# Nanobody meets repressor: reading an interface one mutation at a time

Target, an ArsR family transcriptional regulator from bacteria (possibly one domain of it): MRPLTDEQLINPILNCNSKIDILRVLVRAEEPLTGRRIALLGGISGRSCQLSLQALTEAGILIRKVVGRAHTYTLNRDHRLVREVVIPLFQTEDALVS
Binder, the starting nanobody: QVKLQESGGGLVQPGESLTLSCAVSVRDGSIEIMGWYRQAPGKQREMVASINENGTTEYLDSVKGRFTVSRDNTKNTVKLQMNSLKPEDTAIYYCNAAILEGLRLYDYWGQGTQVTVSS

Backbone model:
Amino acid sequence: MRPLTDEQLINPILNCNSKIDILRVLVRAEEPLTGRRIALLGGISGRSCQLSLQALTEAGILIRKVVGRAHTYTLNRDHRLVREVVIPLFQTEDALVS
Amino acid sequence: QVKLQESGGGLVQPGESLTLSCAVSVRDGSIEIMGWYRQAPGKQREMVASINENGTTEYLDSVKGRFTVSRDNTKNTVKLQMNSLKPEDTAIYYCNAAILEGLRLYDYWGQGTQVTVSS
């Protein structure tokens, strides 16, 4: 039996409420959002949101763009985890509560 | 559909106060954020204050301490109390609502109300 690695691919992107809330907001969004707007939509403190946005961007899950003086964020839909895990996860959650 | 009705703008002297109000009429969906943006002559529209359904707020740095946003979820109204007004606060102020309709989040805008602070 081969031991698993110390890090699972899902843990870094779903290991706290702030990351989960950010991803839920961005699955629903029709347009890129600033970090301030994401924090407000997700009910996340500004600092927790900033740290989580940085981590998710570094992991390749989000795309950050500079528009004027603002940073905007979208899901990286070319990333396999986004397409096959993140988006279906929250679509399933929404279906279960309807 | 969604309608935003703004009120409360006007002409005031520096140091005076104004209260802006906006009533949001929505048939289907939940109002996630209500807030205020402004646009001064020759400048881009900027967020002034926003408030989520739980009462968490965000403010433009230059208005912190002077402006207070509040919302009444029973009446779907948002208010902006503007104290210690300065000439640089002169702008058209727009009500904004972010509304979740099904699985999609949409932004809606009012027609704007003029606020003028005499120099």

ArsR family proteins are DNA-binding regulators, many of which respond to metal ions. Residue numbers here simply count along each chain, so they won't match standard antibody numbering. The structures and every predicted gain or loss below are computer estimates, not laboratory measurements.

The site is mostly helical, with nearby loops. It offers the binder two greasy leucines, L40 and L41, surrounded by charge: basic R28, R36 and R37, and acidic E30 and D94. In the starting model, the nanobody's I33 (CDR1) rests on R37, L40 and L41, while N52 and T56 (CDR2) meet L40. D61, in the framework, forms a salt bridge with R36. From CDR3, R104 pairs with E30, D107 pairs with R37, L100 meets R28 and L103 meets D94. Each candidate below changes the working design, which is the best one so far.

1. Q: What if three binder residues change together: I33→F in CDR1, plus T57→E and Y59→E in CDR2?
A: Predicted binding is weaker, and the working design stays as it is. I33 covers R37, L40 and L41, whereas T57 and Y59 only graze L40 and R36. The model gives no dependable view of the new contacts. One possible reason is that a bulkier ring at 33 fits poorly, but three mutations together can't show which one matters.

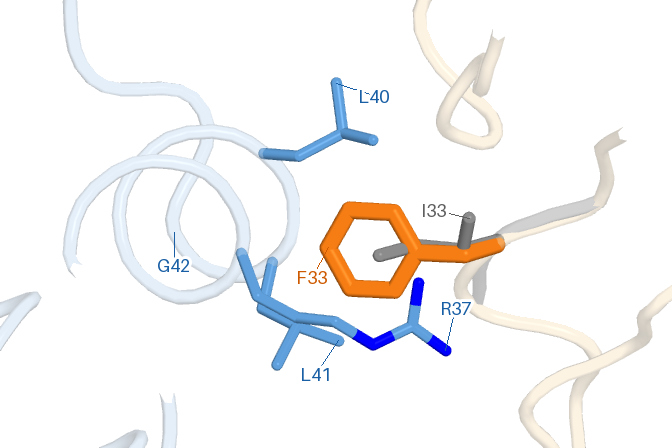
Close-up of I33→F near the target's R37, L40, L41 and G42, laid onto the earlier design's pose, with the old side chain gray, the new one orange and the target's residues blue. These views use one predicted model apiece and draw its polar contacts as dashes; only those that persist from model to model count as bonds in the text.

2. Q: What does I33→T do on its own, in CDR1?
A: This candidate is predicted to bind more weakly, so I33 stays. Isoleucine sits against the target's L40 and L41 and also touches R37. Threonine is smaller and more polar, so it probably offers those leucines less greasy surface. Its own contacts can't be read with confidence.

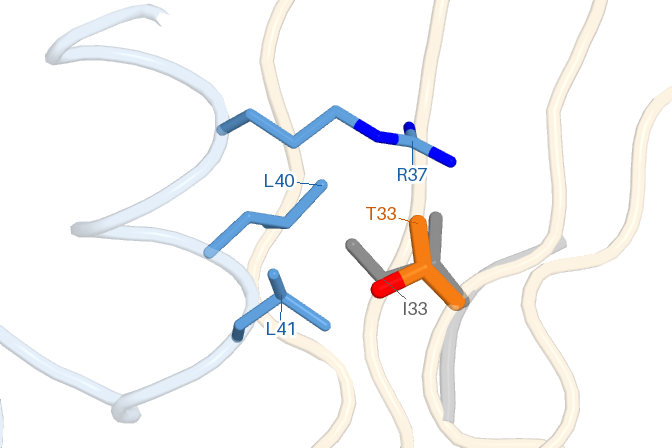
Close-up of I33→T near the target's R37, L40 and L41, laid onto the earlier design's pose.

3. Q: How does the design respond to Y59→T in CDR2 combined with N96→G and L105→T in CDR3?
A: The combination is expected to hurt binding, and none of it is kept. Beforehand, N96 hydrogen-bonds to the target's R37, L105 lies on L41 and also bonds to R28 backbone to backbone, and Y59 lightly touches R36. Glycine has no side chain and threonine is less greasy than leucine, so lost contacts are a plausible cause. The new interface is uncertain, and the three effects can't be separated.

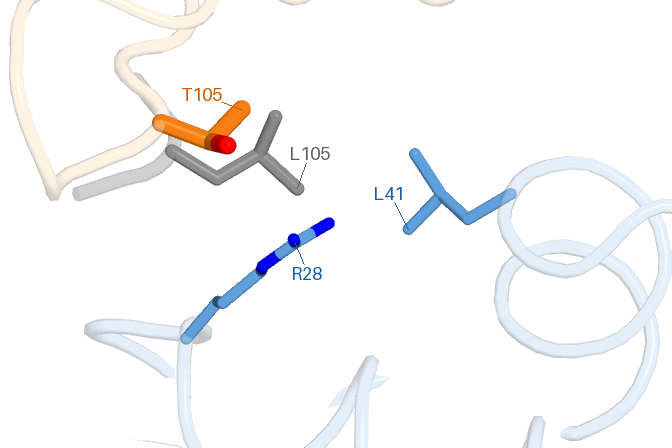
Close-up of L105→T near the target's R28 and L41, laid onto the earlier design's pose.

4. Q: What happens with E32→A in CDR1, E58→Y in CDR2 and Y106→D in CDR3?
A: Predicted affinity is lower, and the working design is unchanged. E58 lies close to the target's R36 and L40, E32 brushes L41, and Y106 has no lasting contact. Removing a negative charge beside R36 may contribute, though the group can't assign blame and the new contacts are unclear.

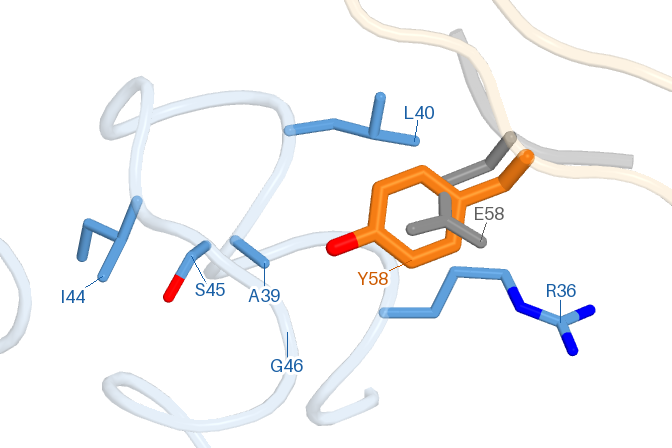
Close-up of E58→Y near the target's R36, A39, L40, I44, S45 and G46.

5. Q: Can T56→N, in CDR2, replace the threonine?
A: The swap is predicted to weaken binding, so T56 remains. Threonine rests against the target's L40. Asparagine is more polar and lacks threonine's methyl group, which probably makes it a poorer neighbor for a leucine. The model doesn't settle where the new side chain goes.

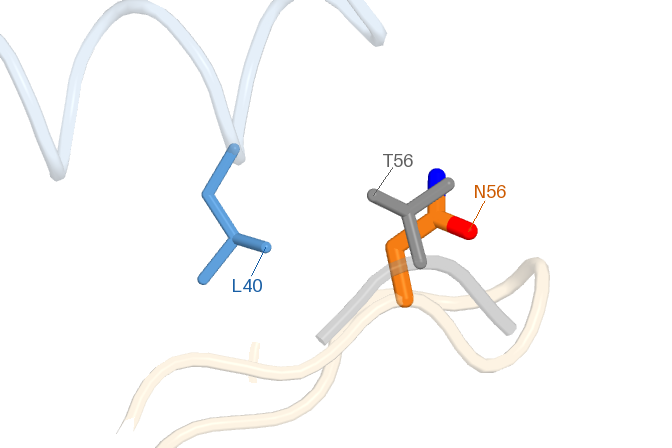
Close-up of T56→N near the target's L40.

6. Q: What about a charged residue in CDR1, I33→D?
A: Binding is again expected to suffer, and I33 is retained. The isoleucine's neighbors are R37, L40 and L41. Aspartate could in principle attract the arginine, but a charge facing two leucines is likely costly. No trustworthy picture of the new contacts is available.

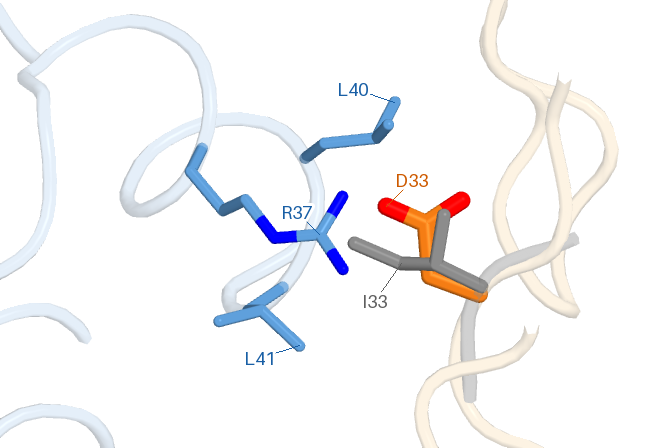
Close-up of I33→D near the target's R37, L40 and L41, laid onto the earlier design's pose.

7. Q: And E58→Y in CDR2, this time alone?
A: The predicted result is weaker binding, so E58 stays. Glutamate sits near the target's R36 and L40, touching both only lightly. Tyrosine brings an aromatic ring but no negative charge, a likely drawback beside an arginine. The new contacts are unresolved, but this single change shows that the mutation is unfavorable by itself in the predictions.

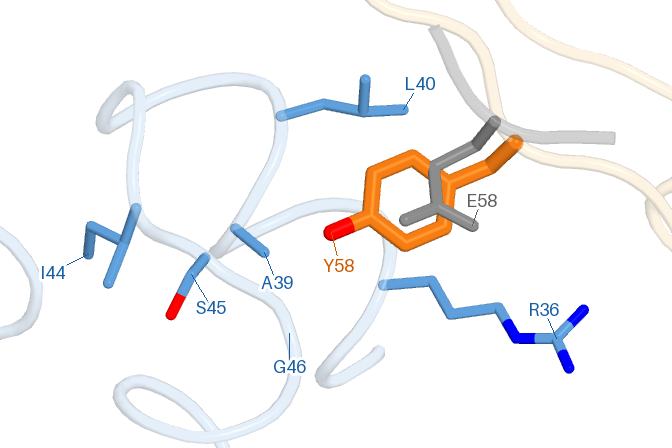
Close-up of E58→Y near the target's R36, A39, L40, I44, S45 and G46.

8. Q: Does I33→N, a polar but uncharged choice in CDR1, suit the site?
A: Predicted affinity drops, and the mutation is set aside. I33 gives the target's L40 and L41 a greasy partner, with R37 alongside. Asparagine carries no charge, yet its polar amide is probably still a poor match for the leucines. Its modelled placement is too uncertain to describe.

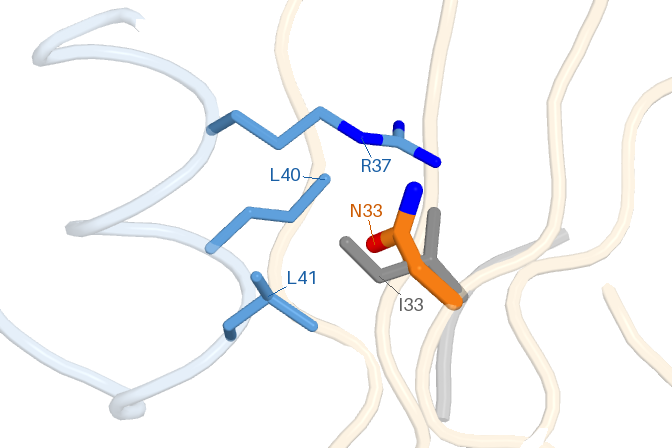
Close-up of I33→N near the target's R37, L40 and L41, laid onto the earlier design's pose.

9. Q: What does L103→F change in CDR3?
A: This candidate is predicted to bind more tightly, and F103 joins the working design. Leucine at 103 rests on the target's D94. Phenylalanine keeps that contact and adds one with S98, so the larger aromatic side chain probably covers more of the target here.

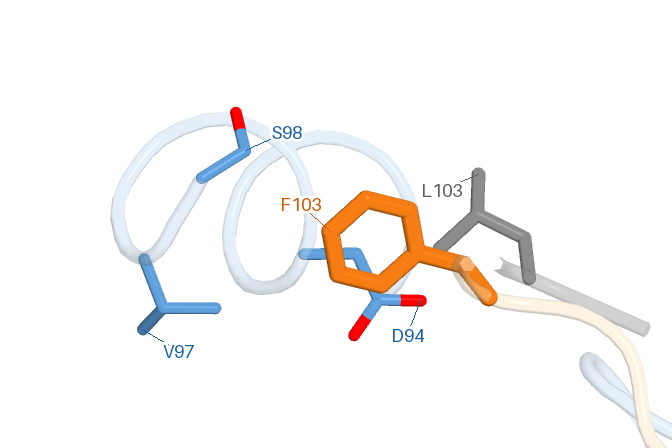
Close-up of L103→F near the target's D94, V97 and S98.

10. Q: With F103 in place, how does T56→E fare in CDR2?
A: It is expected to hurt, and T56 stays. The threonine's contact with the target's L40 shrinks to a light touch on L40 and G43, probably because a charged side chain is a poor partner for leucine. Elsewhere, E58 now rests on R36, but R104 loses its hydrogen bond to the backbone of V27.

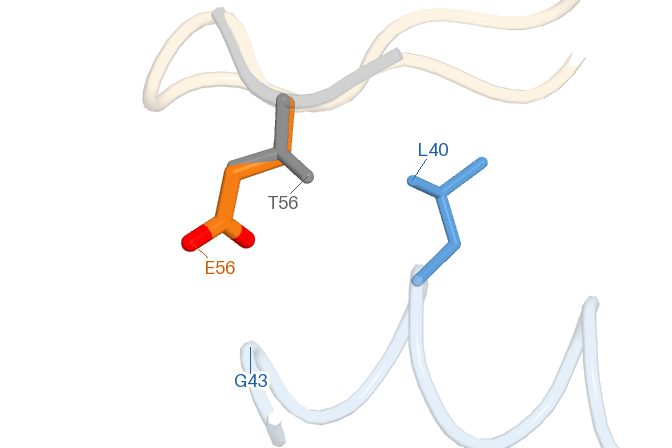
Close-up of T56→E near the target's L40 and G43.

11. Q: What does I33→F do in CDR1 when nothing else changes?
A: Predicted binding is much weaker, and the working design keeps I33. Isoleucine contacts R37, L40 and L41. Phenylalanine is also greasy, so polarity can't be the problem; its larger ring may simply not fit. That remains a guess, since the new contacts aren't reliably modelled.

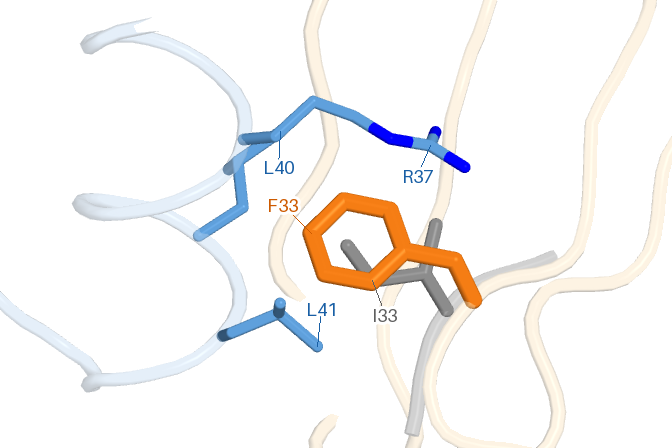
Close-up of I33→F near the target's R37, L40 and L41.

12. Q: Is there room for S50→N in CDR2?
A: Predicted affinity falls, so S50 remains. Serine only grazes the target's R37 and L40, while asparagine settles more firmly on L40. That local gain comes with losses elsewhere: D61 no longer forms its salt bridge with R36, and R104 gives up its hydrogen bond to the backbone of V27. Those losses may outweigh the extra contact.

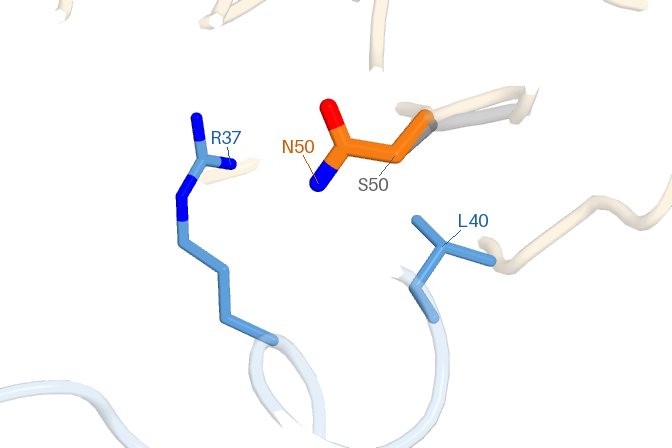
Close-up of S50→N near the target's R37 and L40.

13. Q: What if the acid in CDR2 gets shorter, E58→D?
A: The mutation is expected to help, and D58 enters the working design beside F103. Both acids form a salt bridge with the target's R36 and lie against L40, so the key chemistry is preserved. D61 loses its own salt bridge with R36. The listed contacts don't explain why the shorter side chain does better.

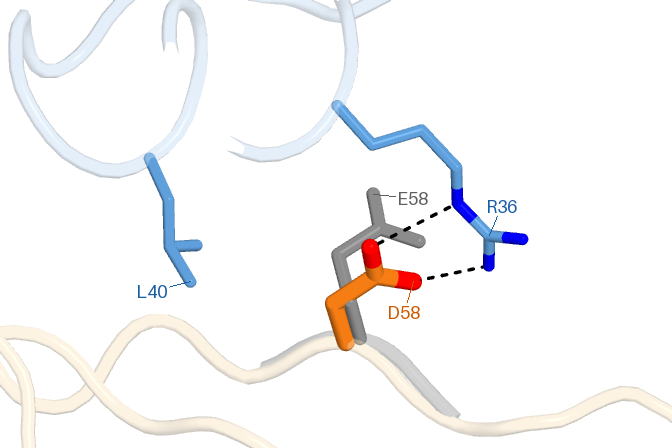
Close-up of E58→D near the target's R36 and L40.

14. Q: What follows from I31→V in CDR1, T56→N in CDR2 and F103→L in CDR3?
A: Together they are predicted to bind more weakly, and all three are dropped. Position 31 has no steady contact before or after. N56 only skims the target's L40, and L103 keeps D94 but loses S98. R104 also ends up near R77, a target residue of like charge. Reduced contact is a reasonable explanation, but the shares are unknown.

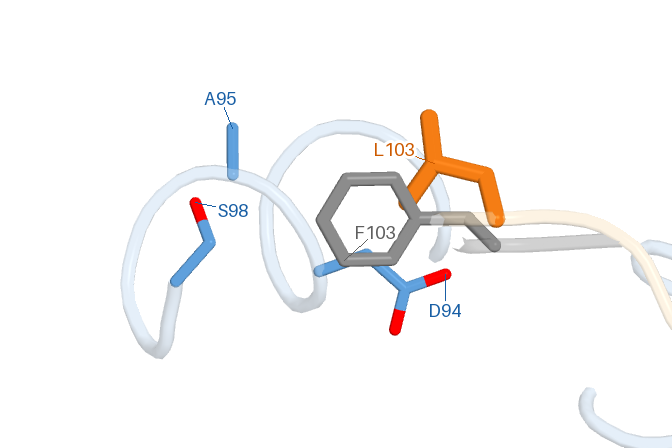
Close-up of F103→L near the target's D94, A95 and S98.

15. Q: How do D58→I in CDR2 and L100→K with R104→N in CDR3 behave as a set?
A: Predicted affinity is far lower, and the working design stands. D58 and R104 form salt bridges with the target's R36 and E30, and L100 lies on R28. The set removes both of those charges and places a new positive one near an arginine, so poorer charge matching is a likely factor. The resulting contacts are unclear, and no single mutation can be blamed.

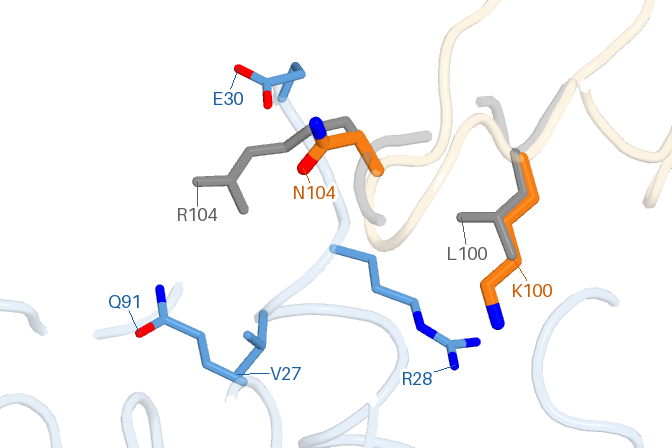
Close-up of R104→N and L100→K near the target's V27, R28, E30 and Q91, laid onto the earlier design's pose.

16. Q: Does T56→E in CDR2 fare differently now that D58 is present?
A: No, predicted binding is still weaker, and T56 stays. As before, firm contact with the target's L40 becomes a faint touch on L40 and G43, consistent with a charge sitting badly against leucine. R104 also drifts near R77, which carries the same charge.

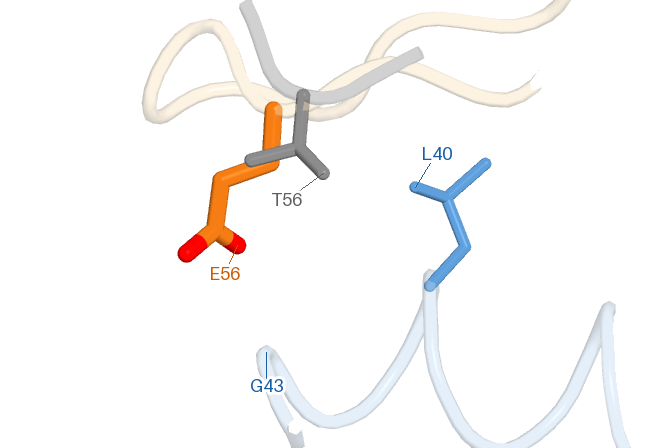
Close-up of T56→E near the target's L40 and G43.

17. Q: What do S50→G and N54→R in CDR2 do alongside Y106→F in CDR3?
A: The trio is predicted to strengthen binding, and all three mutations are carried forward. Locally little changes: G50 grazes the target's L40, R54 has no steady contact, and F106 rests on E30 as Y106 did. Elsewhere, M47 gains contact with R36, including a hydrogen bond from its backbone, and D58 also packs against R36. In exchange, I33 loses R37, T56 loses L40, and Y59 loses a backbone hydrogen bond to R36. The contacts don't show which mutation helps.

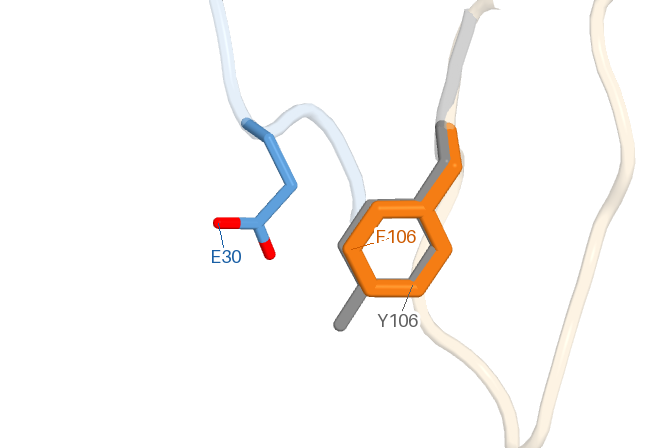
Close-up of Y106→F near the target's E30.

The last working design is the overall best, with G50, R54, D58, F103 and F106 replacing the starting residues. Its predicted affinity is far higher than the starting design's, though the modelled interface earns only moderate confidence.

Final design: QVKLQESGGGLVQPGESLTLSCAVSVRDGSIEIMGWYRQAPGKQREMVAGINERGTTDYLDSVKGRFTVSRDNTKNTVKLQMNSLKPEDTAIYYCNAAILEGFRLFDYWGQGTQVTVSS

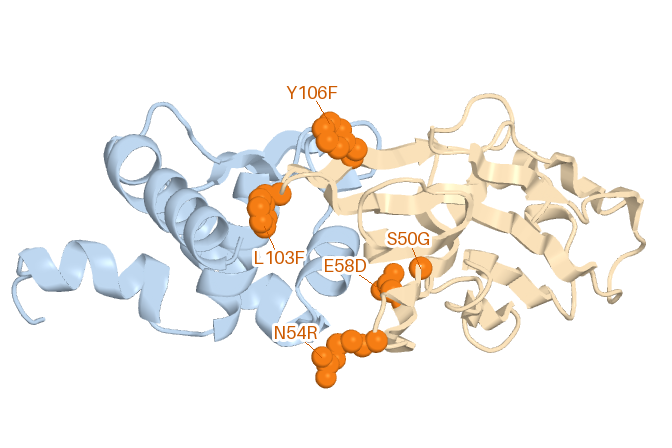
The whole final complex, with the target pale blue, the binder pale orange and the side chains that differ from the start shown as orange spheres.

What does this target want from a binder? The predictions favor a greasy, mid-sized side chain at 33, facing L40 and L41. Threonine, asparagine, aspartate and phenylalanine all do worse there, so both polarity and excess bulk look risky.

At 58, they favor an acid facing R36, with aspartate ahead of glutamate. Tyrosine loses that charge and does worse alone; isoleucine appears only in a losing group. At 103, phenylalanine beats leucine near D94 and S98.

Threonine remains the best choice tried at 56, since asparagine and glutamate both do worse. Its packing on L40 isn't essential, though, because the final model lacks it. At 50, asparagine is unfavorable, while glycine is promising but was tested only alongside R54 and F106.

Other positions carry less certain lessons. R104 pairs with E30, L100 lies on R28 and L105 meets R28 and L41, but each was changed only within a group. It seems sensible to keep them, and to avoid placing positive charge near the target's arginines. N52, which bonds to the backbone of L40, and D107, which pairs with R37, were never varied, so their importance is inferred from contacts alone.

Overall, the predictions favor greasy contact with the leucines, acids facing the arginines and a base facing E30.